# Reading a nanobody interface with PrtN, mutation by mutation

The target is the pyocin activator protein PrtN from Alteromonadales, or possibly one domain of it. The binding site combines several helical stretches with neighboring loops.

Target sequence: MTEKEKQELAKQLEADLLKLYDSPILNLEQLKRALNYRSVAAVKQAINRNTFPVPTLVMPNRRNRFALAKDVAAFLAKQAFNKKE

Starting nanobody (VHH): QVQLVESGGGLAKPGGSLRLSCVATGTLSILSIMGWYRQAPGKDRELVAEISFFGSTNYADSVKGRFTISRDDAKNAVYLQMSDLKSEDTAVYYCNIDDFESSGDRLEPVDYWGQGTRVTVSS

The target's helices offer nonpolar residues such as L13, L20, L35, F75, L76 and A80, alongside the charged D16, K19, R33 and K83. Its loops contribute D22, N36, Y37 and R38.

All structures and outcomes here are computed predictions that no experiment has verified. Each variant mutates the nanobody and is compared with the baseline, the best design so far. Residues belong to the nanobody unless identified as the target's.

## 1. S52N and F54Y

Do S52N and F54Y together improve predicted binding, or are they a liability?

Result: They improve it greatly, and both enter the baseline.

In CDR2, N52 rests against target N36 as the serine does. F54 lies against target L35, L76 and Q79, whereas Y54 meets target F75 and Q79 and hydrogen-bonds to the backbone of target L35. F53 also gains contact with target L76, although I30 and I33 each lose some contact. Tyrosine's hydroxyl plausibly anchors the ring, but we cannot divide the credit between the mutations.

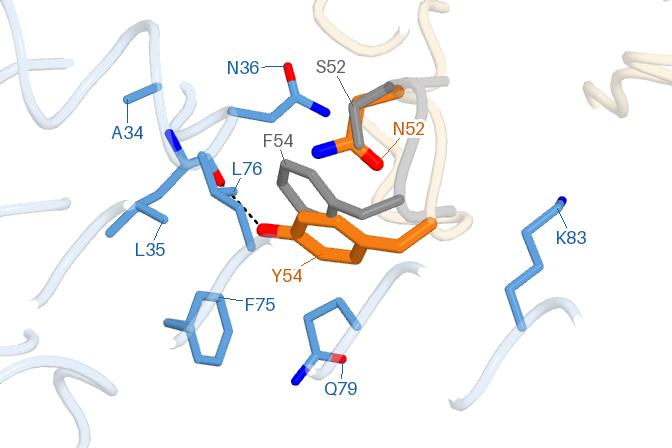
F54Y and S52N, with old side chains in gray, new ones in orange, and target residues including L35, N36, F75 and Q79 in blue. The close-ups each come from a single predicted structure, whose polar contacts are dashed; the text counts only contacts that most of the models share.

## 2. S32T

Does S32T weaken or strengthen modelled binding?

Result: It weakens it sharply.

S32 in CDR1 only grazes target R33, yet the threonine variant cannot be placed reliably. So slight a contact does not explain the loss.

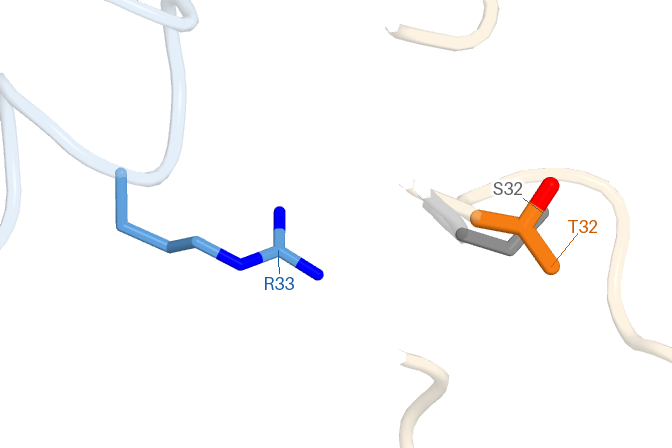
S32T near target R33, overlaid on the baseline pose.

## 3. D99K

True or false: would D99K cost the nanobody some predicted binding?

Result: True, and the loss is large.

D99 in CDR3 just brushes target R33, and with lysine the binding arrangement becomes uncertain. Turning a negative charge positive near an arginine may introduce repulsion.

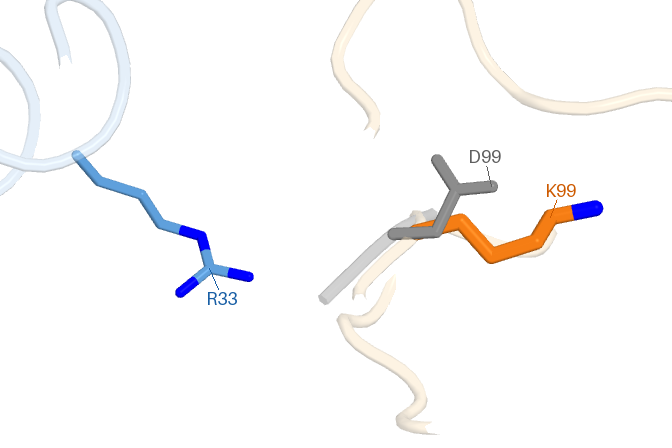
D99K beside target R33.

## 4. N58Y and D98Y

So if we introduce N58Y and D98Y, does computed binding go down?

Result: Yes, it drops steeply.

N58 in CDR2 hydrogen-bonds to the backbone and side chain of target N36. D98 in CDR3 holds target R33 through a salt bridge and a backbone hydrogen bond. No dependable complex emerges with the tyrosines, and either added bulk or lost charge could be responsible.

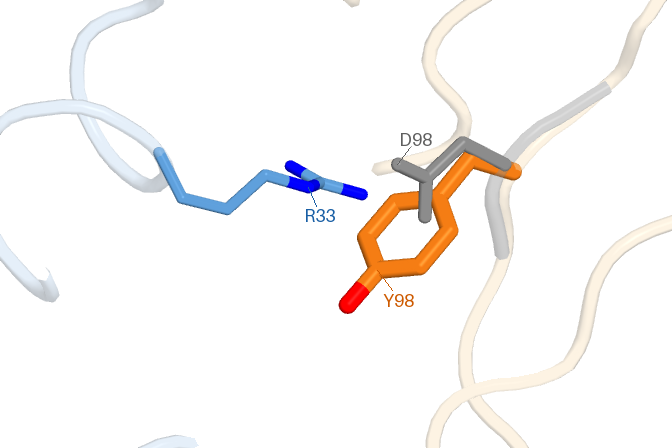
D98Y and target R33, with the variant superimposed on the baseline.

## 5. F53S

What is F53S likely to do to binding?

Result: It is predicted to diminish it greatly.

The F53 ring in CDR2 sits against target L76 and A80. The serine variant has no clear placement, probably because a small polar group cannot cover this nonpolar patch.

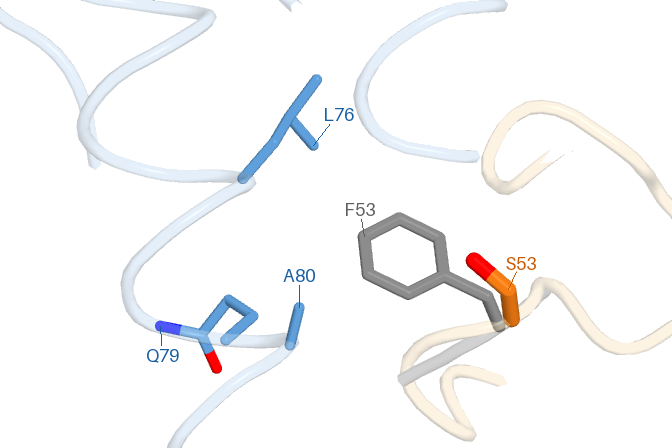
F53S laid onto the baseline pose, with target L76, Q79 and A80.

## 6. S56Q and L107G

Do S56Q and L107G improve binding, or are they a liability?

Result: They are a serious predicted liability.

S56 in CDR2 hydrogen-bonds to target N36. L107 in CDR3 nestles among target D16, K19 and L20, with a backbone-to-backbone hydrogen bond to that lysine. The variant's position is unresolved. Glutamine may crowd its site, while glycine removes a side chain and may loosen the loop.

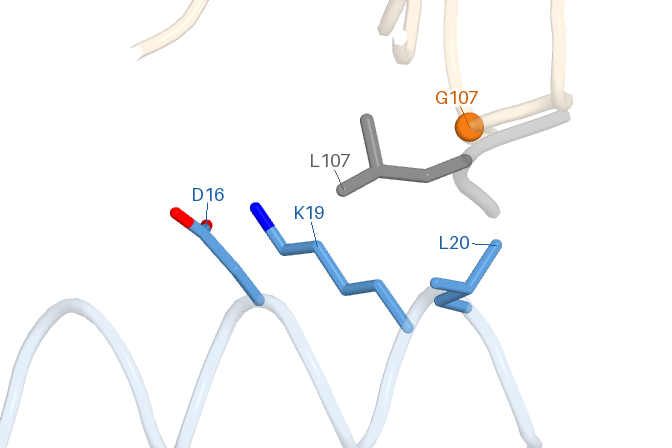
L107G overlaid on the baseline pose near target D16, K19 and L20.

## 7. N52D

Does N52D weaken or strengthen predicted binding?

Result: It weakens it severely.

N52 lies against target N36. Aspartate has nearly the same shape, yet yields no trustworthy complex. Since serine and asparagine both fit here, the likely problem is a negative charge partly buried in the interface.

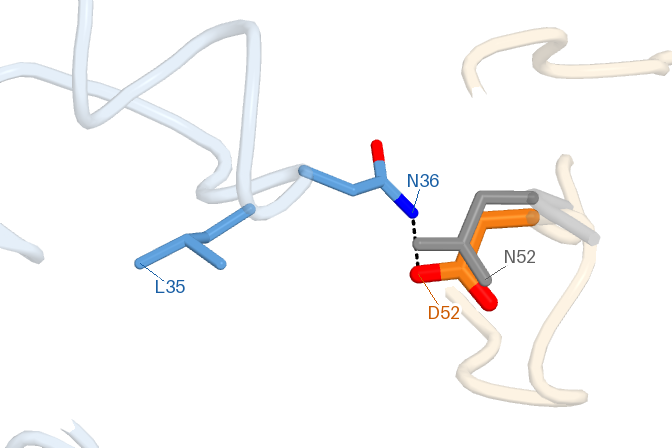
N52D with target L35 and N36.

## 8. R106S

True or false: would R106S cost some binding?

Result: True, predicted binding falls.

R106 in CDR3 hydrogen-bonds to the backbone of target K19 and leans on target D22. Serine scarcely reaches that lysine, and L107 loses its backbone bond to it too, although I33 regains contact with target N36. The long arginine appears to help hold this stretch of loop in place.

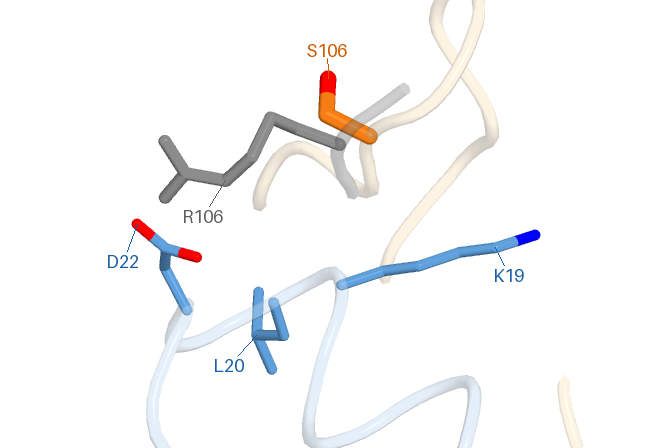
R106S with target K19, L20 and D22.

## 9. I30L and R106I

If we introduce I30L and R106I, does modelled binding go down?

Result: Yes, by a wide margin.

I30 in CDR1 only skims target L13 and A80, while R106 bonds to the backbone of target K19, which an isoleucine side chain cannot do. That loss may contribute, but the variant's contacts are uncertain and neither mutation is isolated.

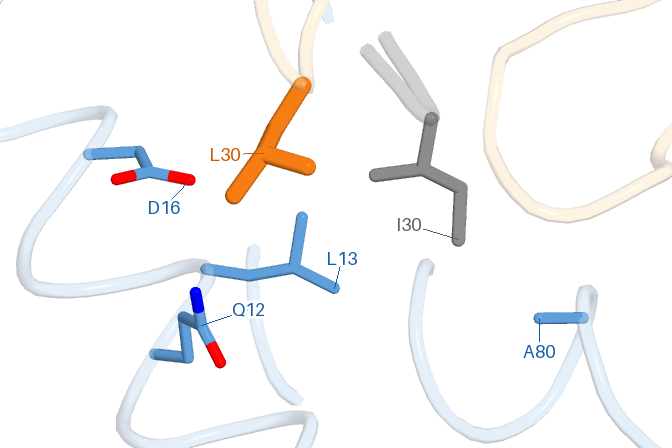
I30L among target Q12, L13, D16 and A80.

## 10. F53P and Y54F

What are F53P and Y54F likely to do to binding?

Result: They are expected to diminish it greatly.

Proline removes the aromatic ring covering target L76 and A80 and constrains the backbone. Phenylalanine lacks the hydroxyl available for bonding to target L35. No convincing arrangement remains. The starting design accommodates F54, which casts suspicion on proline without isolating it.

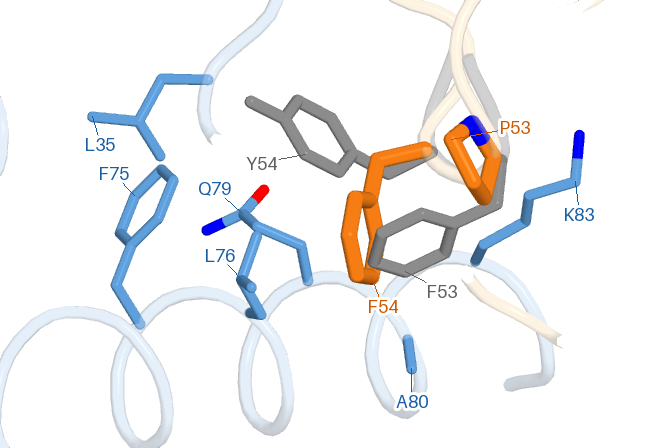
Y54F and F53P superimposed on the baseline pose, with target residues including L35, F75, L76 and A80.

## 11. Y54N

Does Y54N improve binding, or is it a liability?

Result: It is a major liability in the prediction.

Y54 spans target F75 and Q79 while bonding to the backbone of target L35. With asparagine, the nanobody has no well-defined placement. An amide can form hydrogen bonds, but probably lacks the reach and broad surface needed here.

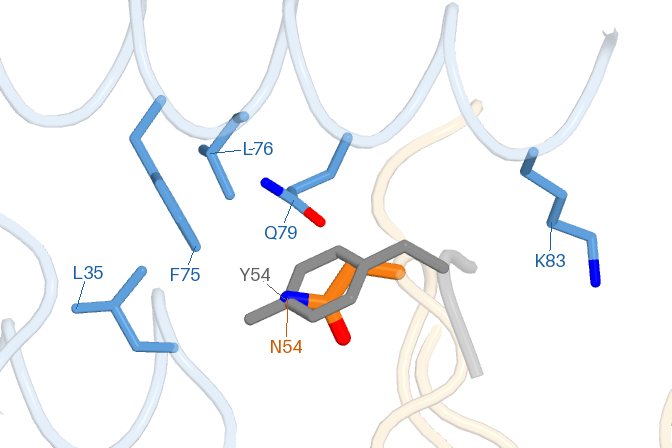
Y54N laid onto the baseline pose near target L35, F75, L76 and Q79.

## 12. S32E and I51T

Do S32E and I51T weaken or strengthen computed binding?

Result: They weaken it drastically.

S32 lightly touches target R33, as I51 in CDR2 does target N36. Glutamate near arginine might look attractive, but no reliable complex results. These marginal contacts leave the loss unexplained.

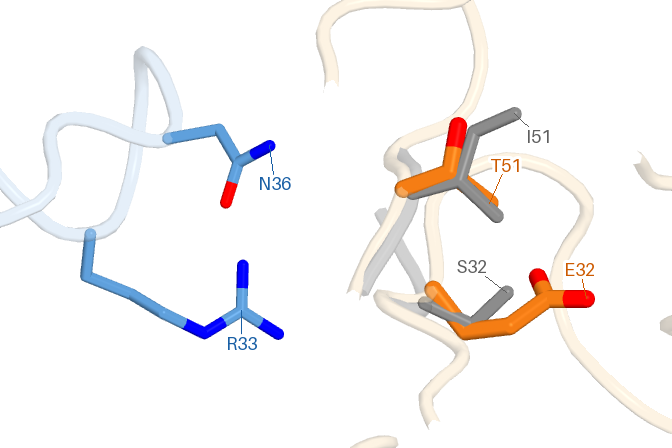
S32E and I51T overlaid on the baseline pose, with target R33 and N36.

## 13. F53M

True or false: would F53M cost some predicted binding?

Result: True, a great deal is lost.

Methionine keeps the side chain facing target L76 and A80 nonpolar, yet the complex becomes uncertain, as with serine. Hydrophobicity alone seems insufficient, and phenylalanine's flat, rigid shape may matter.

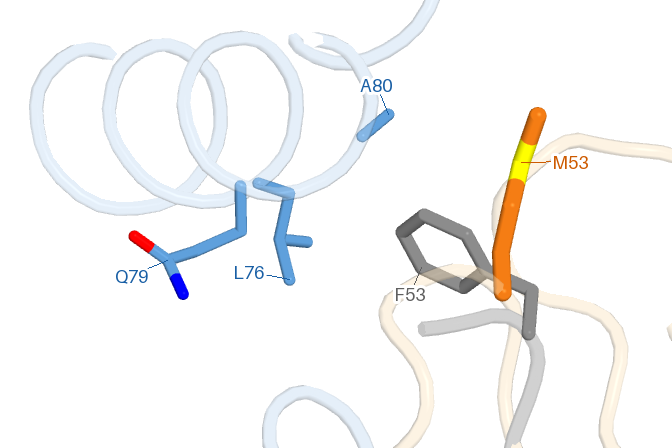
F53M beside target L76, Q79 and A80.

## 14. N58T

So if we introduce N58T, does binding go down?

Result: Yes, the predicted drop is large.

N58 hydrogen-bonds to target N36 and rests against target R38, while the threonine variant cannot be positioned with confidence. Threonine is polar too, but its short, branched side chain probably cannot reproduce the amide's bonding geometry.

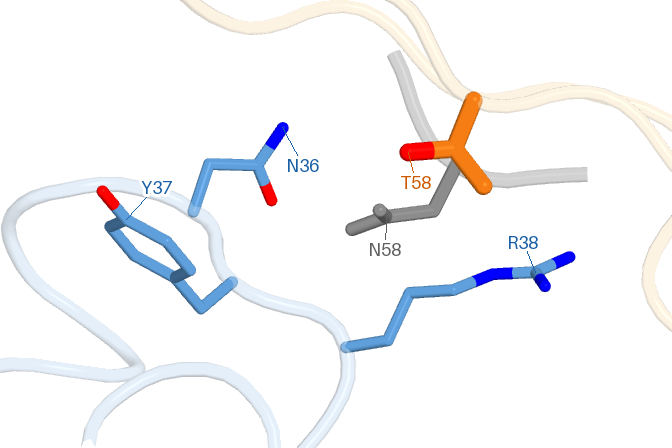
N58T with target N36, Y37 and R38.

## 15. D105G and L107I

What are D105G and L107I likely to do to binding?

Result: They are predicted to diminish it sharply.

D105 in CDR3 hardly meets target K19, whereas L107 fits against target D16, K19 and L20. The variant's contacts are unresolved. Glycine could make the loop too flexible, or isoleucine's earlier branch could spoil the fit.

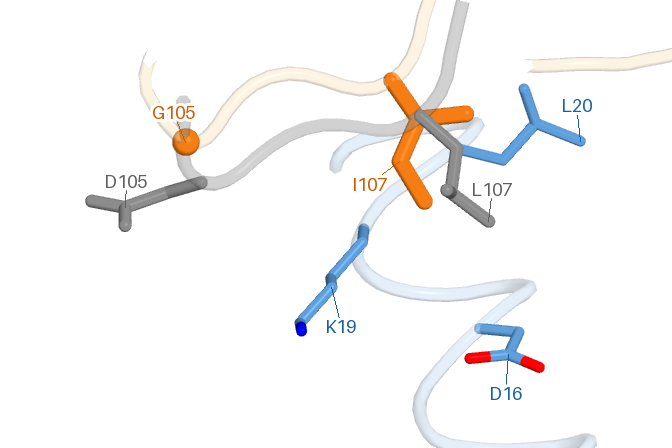
L107I and D105G near target D16, K19 and L20.

## 16. T57N

Does T57N improve predicted binding, or is it a liability?

Result: It improves it, joining S52N and F54Y in the baseline.

Both threonine and asparagine at this CDR2 position only graze target N36. Elsewhere, I33 gains contact with target N36, and F53 with target Q79. The benefit may come indirectly from how the loops settle, since the residue's own contacts do not explain it.

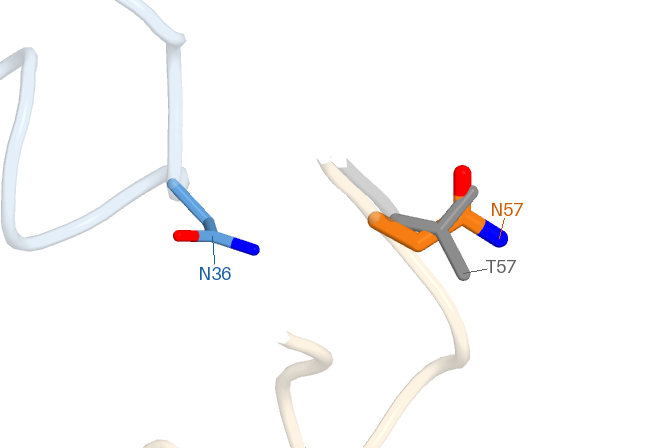
T57N beside target N36.

## 17. N58W

Does N58W weaken or strengthen modelled binding?

Result: It weakens it greatly.

Tryptophan replaces the amide bonded to target N36, and no credible placement remains. Its ring could in principle stack on target R38, but together with N58T, this result suggests that asparagine's size and hydrogen bonding matter more.

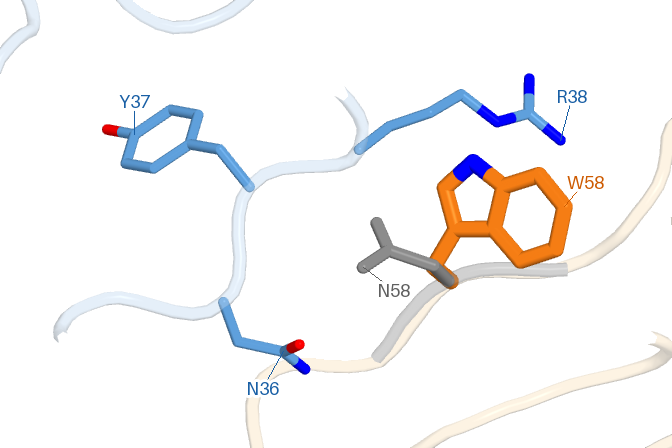
N58W superimposed on the baseline pose, with target N36, Y37 and R38.

## 18. I51V and F53W

True or false: would I51V and F53W cost some binding?

Result: True, predicted binding falls steeply.

V51, like isoleucine, just brushes target N36. W53 keeps contact with target L76 and A80 but loses target Q79, while Y54 loses target F75. A new backbone hydrogen bond from W53 to target K83 and contact between I30 and target L13 apparently do not compensate. The larger ring may disturb its neighbor, although I51V could also contribute.

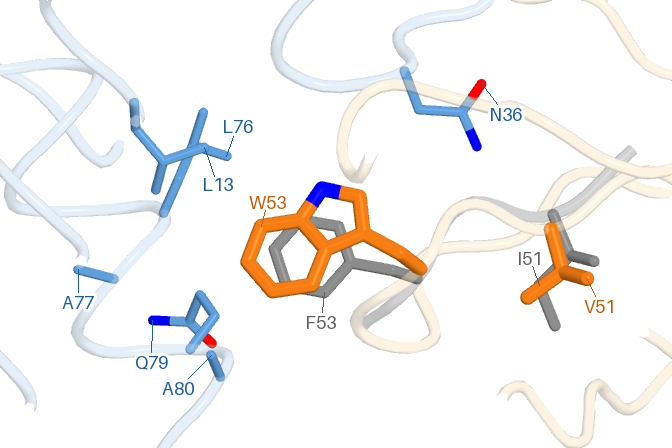
F53W and I51V with target residues including N36, L76, Q79 and A80.

## What this target wants from a binder

The best design is variant 16, which carries S52N, F54Y and T57N. It is predicted to bind far better than the start, with a confidently modelled interface.

Final sequence: QVQLVESGGGLAKPGGSLRLSCVATGTLSILSIMGWYRQAPGKDRELVAEINFYGSNNYADSVKGRFTISRDDAKNAVYLQMSDLKSEDTAVYYCNIDDFESSGDRLEPVDYWGQGTRVTVSS

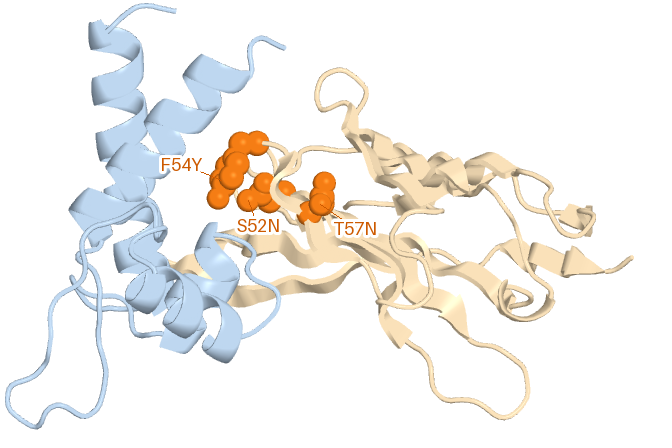
The final complex, with the target in pale blue, the nanobody in pale orange, and the side chains changed by S52N, F54Y and T57N as orange spheres.

The predictions favor an aromatic pair in CDR2 against the target helix bearing F75, L76, Q79 and A80: phenylalanine at 53, and tyrosine at 54, which also bonds to the backbone of target L35. Around target N36, they favor compact, neutral, polar residues, namely N52, S56, N57 and N58.

In CDR3, they favor keeping the acidic D98 at target R33, the aromatic F100 against target L20 and R33, and R106 and L107 along target K19. In CDR1, L31 and I33 add nonpolar contact. Of these, only R106 is tested alone, so the others rest on modelled contacts or paired mutations.

The predictions disfavor replacing F53 or N58, shrinking Y54 or R106, and placing a negative charge at 52 or a positive one at 99. Even a conservative change at a lightly touching position, such as S32T, can carry a large predicted cost.